Q: The target is a PRC-barrel domain-containing protein from Natronoarchaeum, possibly just one domain of it: MSSLSDAVGSIVVDAAGDRVGVVTDSDGDRLFVRPEPGALDAVASKFGWMEARRDAYPLAPEHVATAGGGTVRLRE

The starting nanobody, numbered straight along the chain: EVQLVESGGGLVQAGGSLRLSCVASGITIGSHALAWYRQPPGNERDWVATIFSGIPILADSVKGRFTVSRDNAKNTLYLQMNSLEPEDTATYYCWDHDTDIWGQGTLVTVSS

A: The structures here are computed rather than measured, as is every verdict on whether a mutation helps, hurts or spares binding.

Q: The first mutation is A to Y at position 33, in the binder's CDR1, where alanine rests against the target's I11. What happens?

A: Predicted binding is about the same. Tyrosine still meets I11, and the binder's H97 adds contact and a backbone hydrogen bond with the target's G70, to no net benefit. The starting sequence remains the working design.

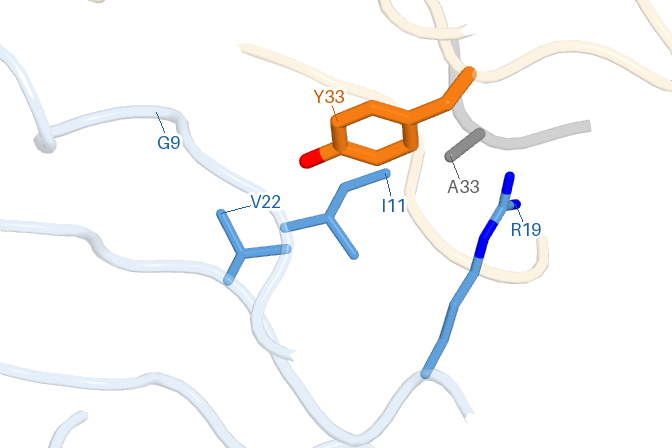
A to Y at position 33 near G9, I11, R19 and V22, with the old side chain gray, the new one orange and target residues blue. The close-ups each come from a single predicted structure, whose polar contacts are dashed; the text follows the consensus of the predictions, so the two can differ.

Q: In CDR3, the binder's D98 forms a salt bridge with the target's R19. What about D to I at position 98?

A: Computed binding goes down, and the mutant cannot be placed reliably on the target. Isoleucine has no charge to offer arginine, which probably explains the loss.

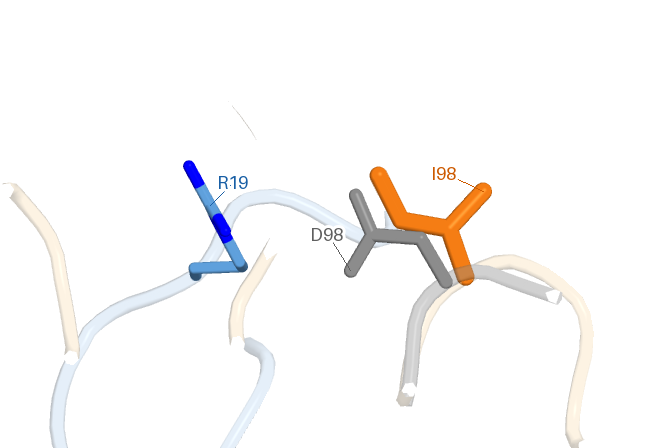
D to I at position 98, with the target's R19.

Q: Next is T to N at position 50, in CDR2. The threonine only grazes the target's G9 and V22.

A: This is a poorer predicted binder, with no dependable binding geometry. Despite its light contact, threonine's compact, branched shape may suit this spot better than asparagine's amide.

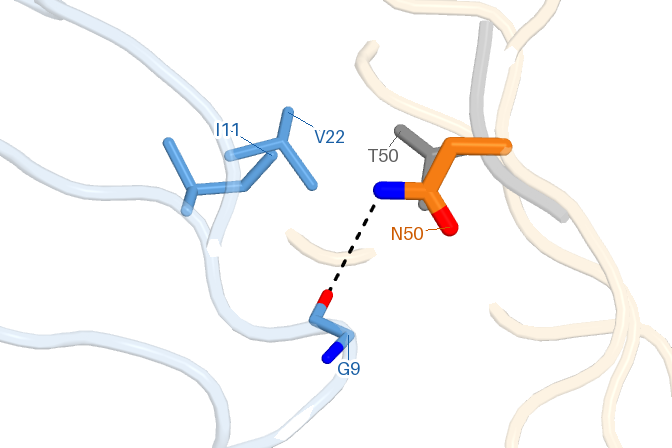
T to N at position 50, near the target's G9, I11 and V22.

Q: And H to Q at position 32, where the CDR1 histidine brushes the target's R19?

A: It scores level with the working design and is not kept. Glutamine is just as peripheral, and a new hydrogen bond from the binder's H97 to the target's G70 backbone makes no evident difference.

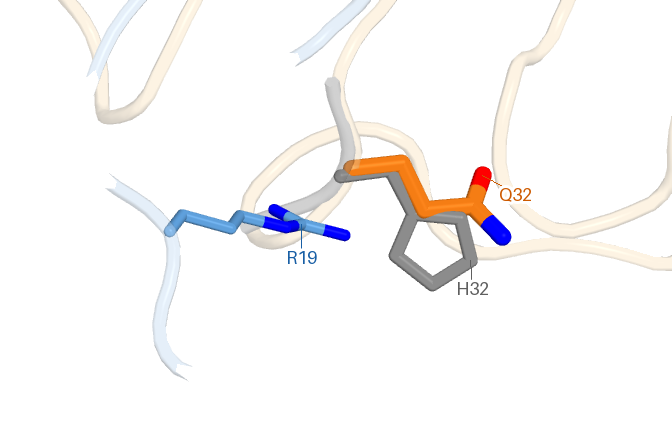
H to Q at position 32, beside the target's R19.

Q: What does T to K at position 50 do, replacing the threonine that skims the target's G9 and V22?

A: Predicted binding is far weaker, and the model finds no convincing placement. A long, charged lysine probably fits badly against this small, largely nonpolar patch.

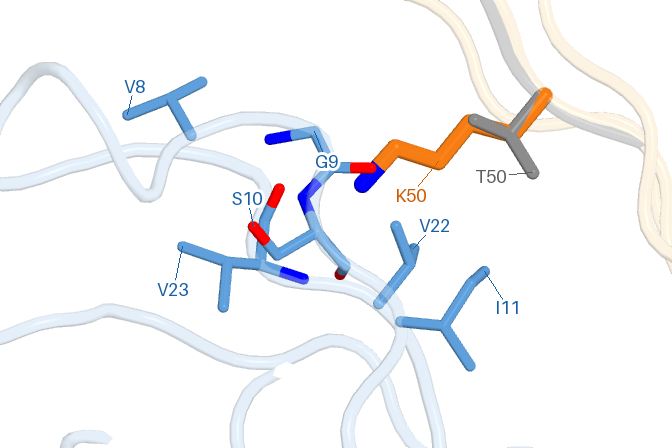
T to K at position 50, laid onto the earlier design's pose, near the target's V8, G9, I11 and V22.

Q: The binder's H97, in CDR3, leans on the target's I11 and hydrogen-bonds to its T71. How does H to L at position 97 fare?

A: It scores far below the working design, and its position on the target becomes uncertain. Leucine is greasy enough for I11 but cannot bond to T71, so histidine's polar, flat ring seems to matter.

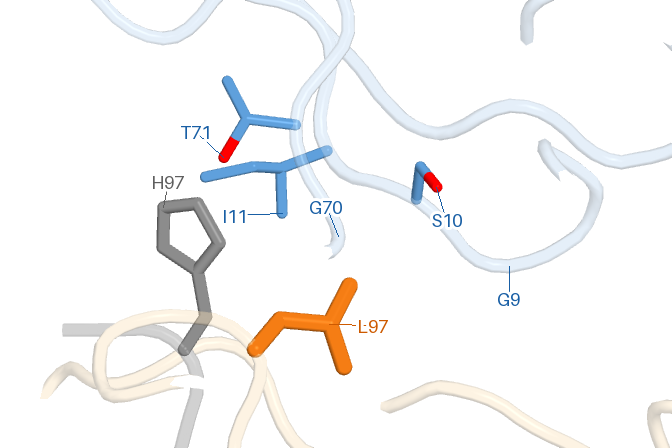
H to L at position 97, near the target's I11, G70 and T71.

Q: Now A to W at position 33, again replacing the alanine against the target's I11.

A: Computed binding goes down sharply, leaving no trustworthy model of the complex. Since tyrosine is tolerated, the site has some room, but tryptophan's double ring likely exceeds it.

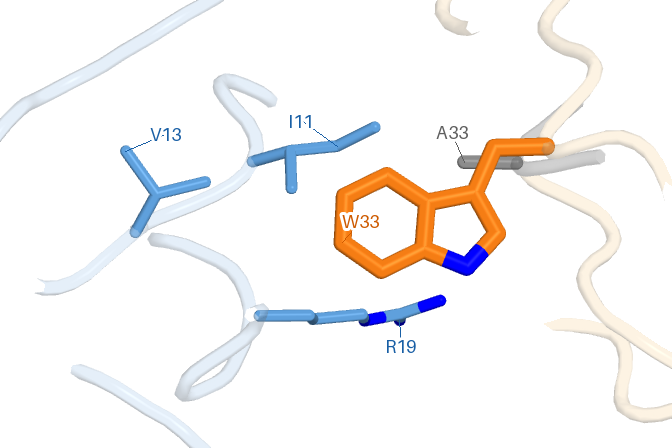
A to W at position 33, near the target's I11, V13 and R19.

Q: In CDR2, the binder's F52 lies across the target's I11, G21, V22 and E36. What follows from F to L at position 52?

A: Predicted binding is stronger, and this mutant becomes the working design. Leucine keeps G21, V22 and E36 and trades I11 for R19. A smaller hydrophobic side chain may settle more easily against the strand at G21. The gain comes even though the binder's D98 loses its salt bridge, so that pairing is not always needed.

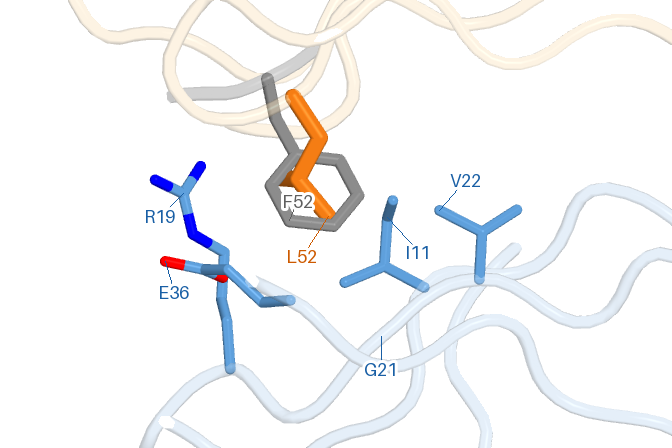
F to L at position 52, among the target's I11, R19, G21, V22 and E36.

Q: What about I to Y at position 55, where the CDR2 isoleucine contacts the target's P37?

A: Computed binding hardly moves, so isoleucine stays. Tyrosine hydrogen-bonds to the target's R34 and touches E36 and P37. However, the binder's S53 loses its hold on E36, and its K63 comes near the like-charged R34, so gains and losses may cancel.

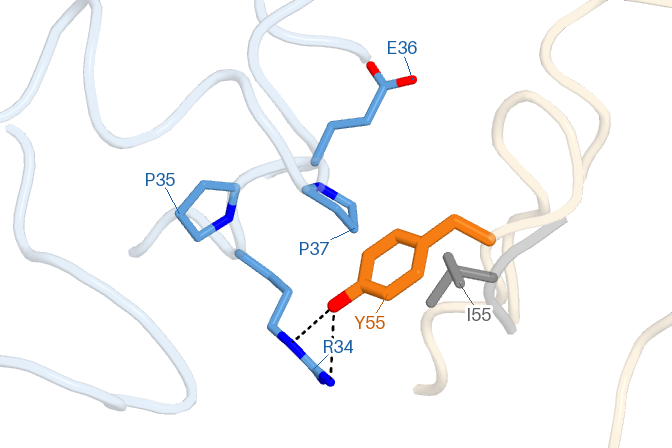
I to Y at position 55, with the target's R34, P35, E36 and P37.

Q: The binder's T50 now sits against the target's V22. How does T to V at position 50 compare?

A: The mutant is a poorer predicted binder. Valine preserves that contact, but the binder's Y37 loses a hydrogen bond to the target's G9 backbone, and its S53 loses packing against E36. The two side chains are similar in shape, which suggests that threonine's hydroxyl matters.

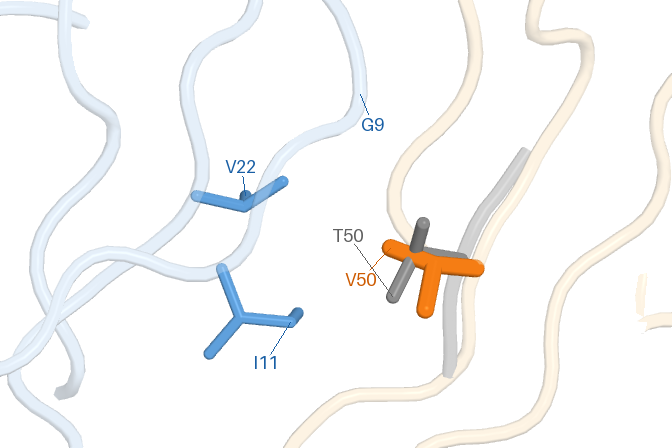
T to V at position 50, near the target's G9, I11 and V22.

Q: The binder's S53, in CDR2, touches and hydrogen-bonds to the target's E36. What comes of S to G at position 53?

A: Predicted binding is essentially unchanged, and the mutation is not carried forward. Glycine makes only glancing contact with the target's R19 and E36, so serine's hydrogen bond apparently contributes little.

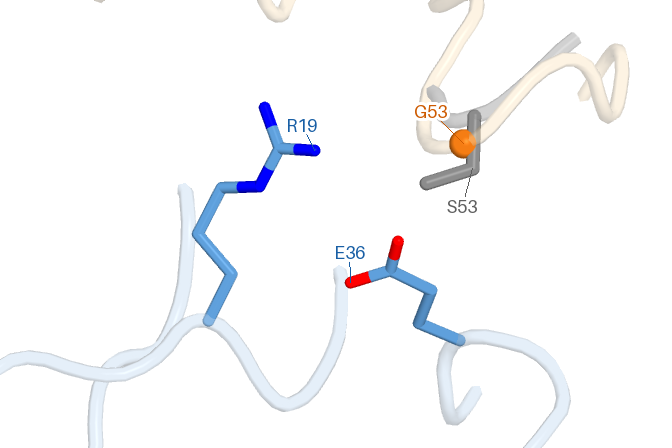
S to G at position 53, near the target's R19 and E36.

Q: Next comes P to T at position 56, a CDR2 proline that scarcely reaches the target's R34.

A: Computed binding goes up, making this the working design. Threonine has no consistent target contact, so the effect is probably indirect, with the loop resettling once the rigid proline is gone. The binder's T50 gains a hydrogen bond to the target's G9 backbone, replacing the one from the binder's Y37. The binder's L52 reaches the target's I11, its I55 shifts from P37 to V22, and its W47 leaves T24.

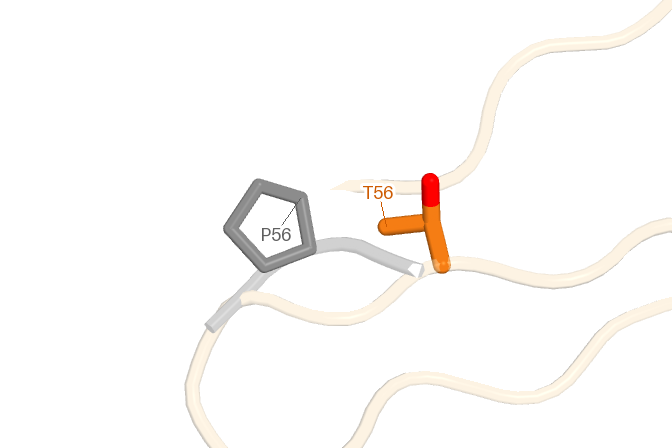
P to T at position 56, with no target residue close enough to draw.

Q: With the binder's T50 now bonded to the target's G9 backbone, what does T to V at position 50 do?

A: It scores below the working design. Valine touches G9 but cannot make the hydrogen bond, again pointing to the hydroxyl. Elsewhere, the binder's L52 loses the target's I11, while its I55 picks up E36.

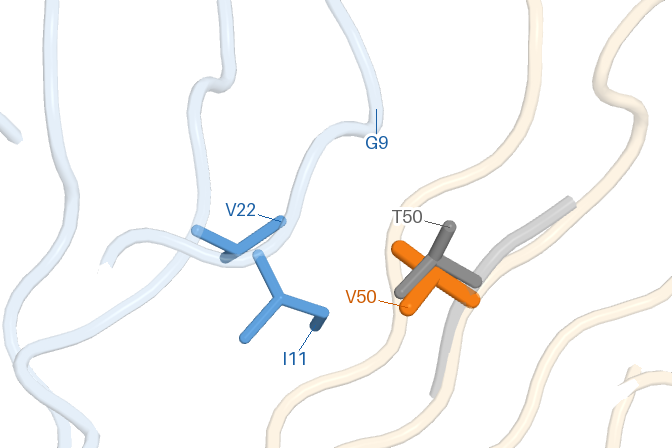
T to V at position 50 in the updated design, near the target's G9, I11 and V22.

Q: And L to W at position 52, where leucine meets the target's I11, R19, G21 and E36?

A: This is a much poorer predicted binder. Tryptophan keeps those neighbors and adds V20 and V22, and the binder's H97 reaches R19, but its I57 comes off V22. More contact need not mean a better fit, and the bulky ring probably disturbs how the loop sits.

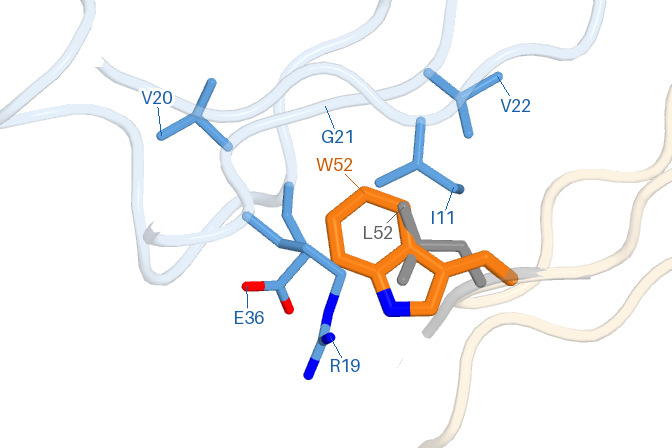
L to W at position 52, among the target's I11, R19, V20, G21, V22 and E36.

Q: How about S to Y at position 53, replacing the serine that touches and hydrogen-bonds to the target's E36?

A: The mutant scores above the working design and takes its place. Tyrosine gives up the hydrogen bond but lies against the target's E36 and P37, and aromatic rings often pair well with proline, a plausible source of the gain. The binder's T50 also packs against the target's G9, its L52 exchanges I11 and R19 for V22, and its I57 leaves V22.

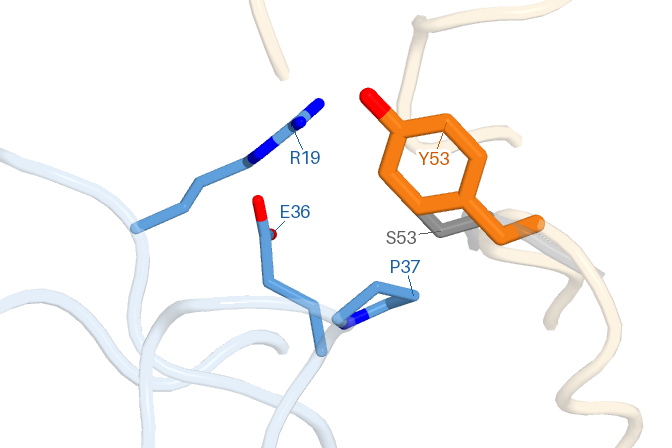
S to Y at position 53, with the target's R19, E36 and P37.

Q: The binder's L52 now covers the target's G21, V22 and E36. What is the result of L to N at position 52?

A: Predicted binding is far weaker. Asparagine touches and hydrogen-bonds to E36 but abandons G21 and V22. It is close to leucine in size, so the site seems to need nonpolar character too.

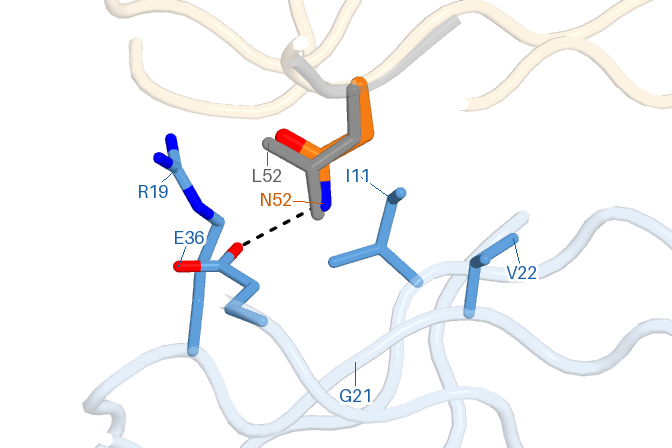
L to N at position 52, near the target's G21, V22 and E36.

Q: Then Y to W at position 53, where tyrosine rests on the target's E36 and P37?

A: Computed binding goes down. Tryptophan holds both contacts and adds a hydrogen bond to E36, yet the binder's L52 loses the target's V22. The larger ring may nudge its neighbor out of place.

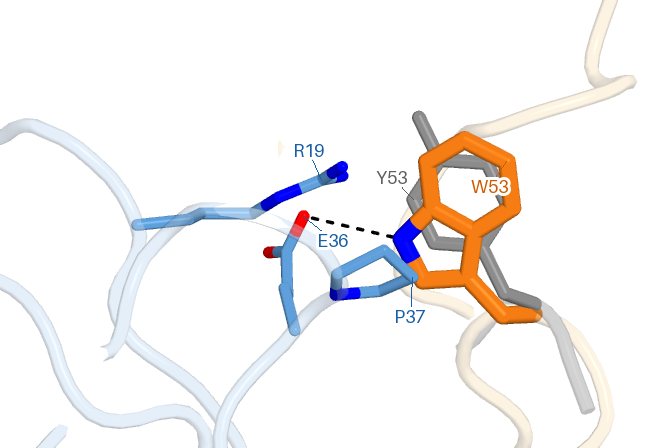
Y to W at position 53, with the target's R19, E36 and P37.

Q: In CDR1, the binder's S31 hydrogen-bonds through its backbone to the target's R19. What does S to D at position 31 do?

A: Predicted binding stays about level, and serine is retained. The backbone bond persists, and the added negative charge forms no salt bridge with R19.

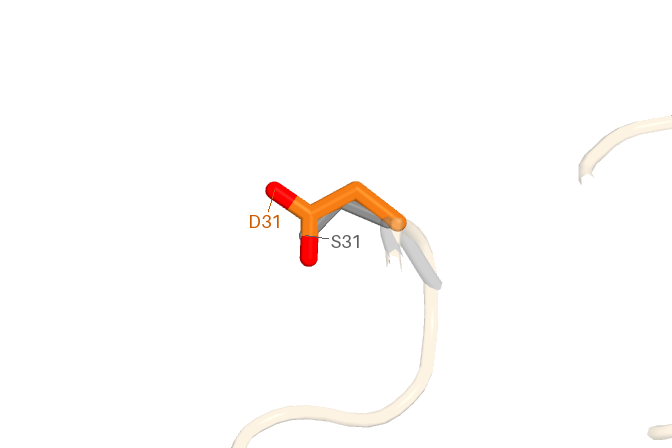
S to D at position 31, with no target residue drawn.

Q: And S to T at position 31, at that same backbone link to the target's R19?

A: The mutant scores about the same and is not adopted. Threonine keeps the bond too, as expected for a contact made by the main chain.

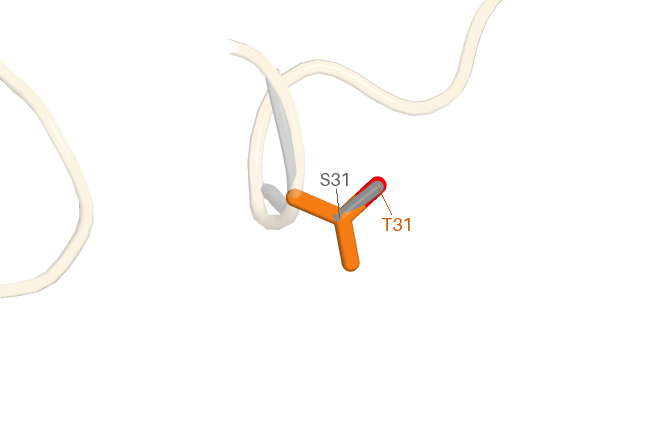
S to T at position 31, with no target residue drawn.

Q: Which design comes out best overall?

A: The one carrying F to L at position 52, S to Y at position 53 and P to T at position 56, all in CDR2. It is a far better predicted binder than the start, with a confidently modelled interface.

Its sequence is: EVQLVESGGGLVQAGGSLRLSCVASGITIGSHALAWYRQPPGNERDWVATILYGITILADSVKGRFTVSRDNAKNTLYLQMNSLEPEDTATYYCWDHDTDIWGQGTLVTVSS

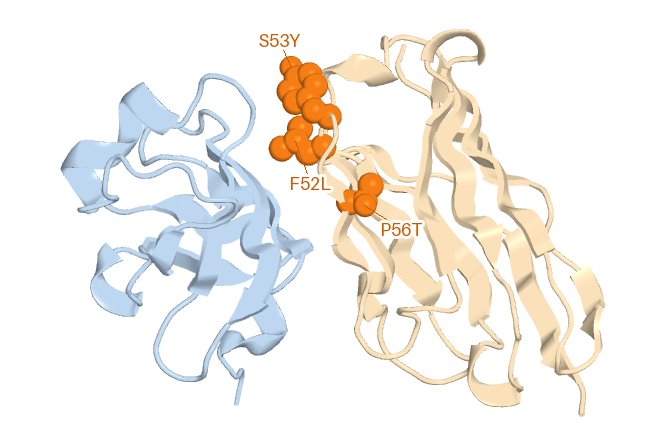
The final complex, target pale blue and binder pale orange, with side chains that differ from the start as orange spheres.

Q: So what does this target want from a binder?

A: In CDR2, the predictions favor a medium-sized hydrophobic leucine at 52 over the target's G21 and V22, and tyrosine at 53 against its E36 and P37. They prefer threonine at 50, which bonds to the target's G9 backbone, and threonine over proline at 56, probably for loop shape.

In CDR3, they favor histidine at 97, reaching the target's I11 and T71, and aspartate at 98, which pairs with R19 again in the final model. Alanine suffices at 33, and position 31 accepts serine, aspartate or threonine. The binder's I55 adds packing against the target's V22 and R34. Its W47, I57 and W95, never varied, contact the target's V8 and G9, T24, and G70, respectively.

The predictions argue against tryptophan at 33, 52 or 53, asparagine at 52, asparagine, lysine or valine at 50, and the purely nonpolar leucine at 97 or isoleucine at 98. Overall, they favor side chains that match each site's size and polarity over those that simply add contacts.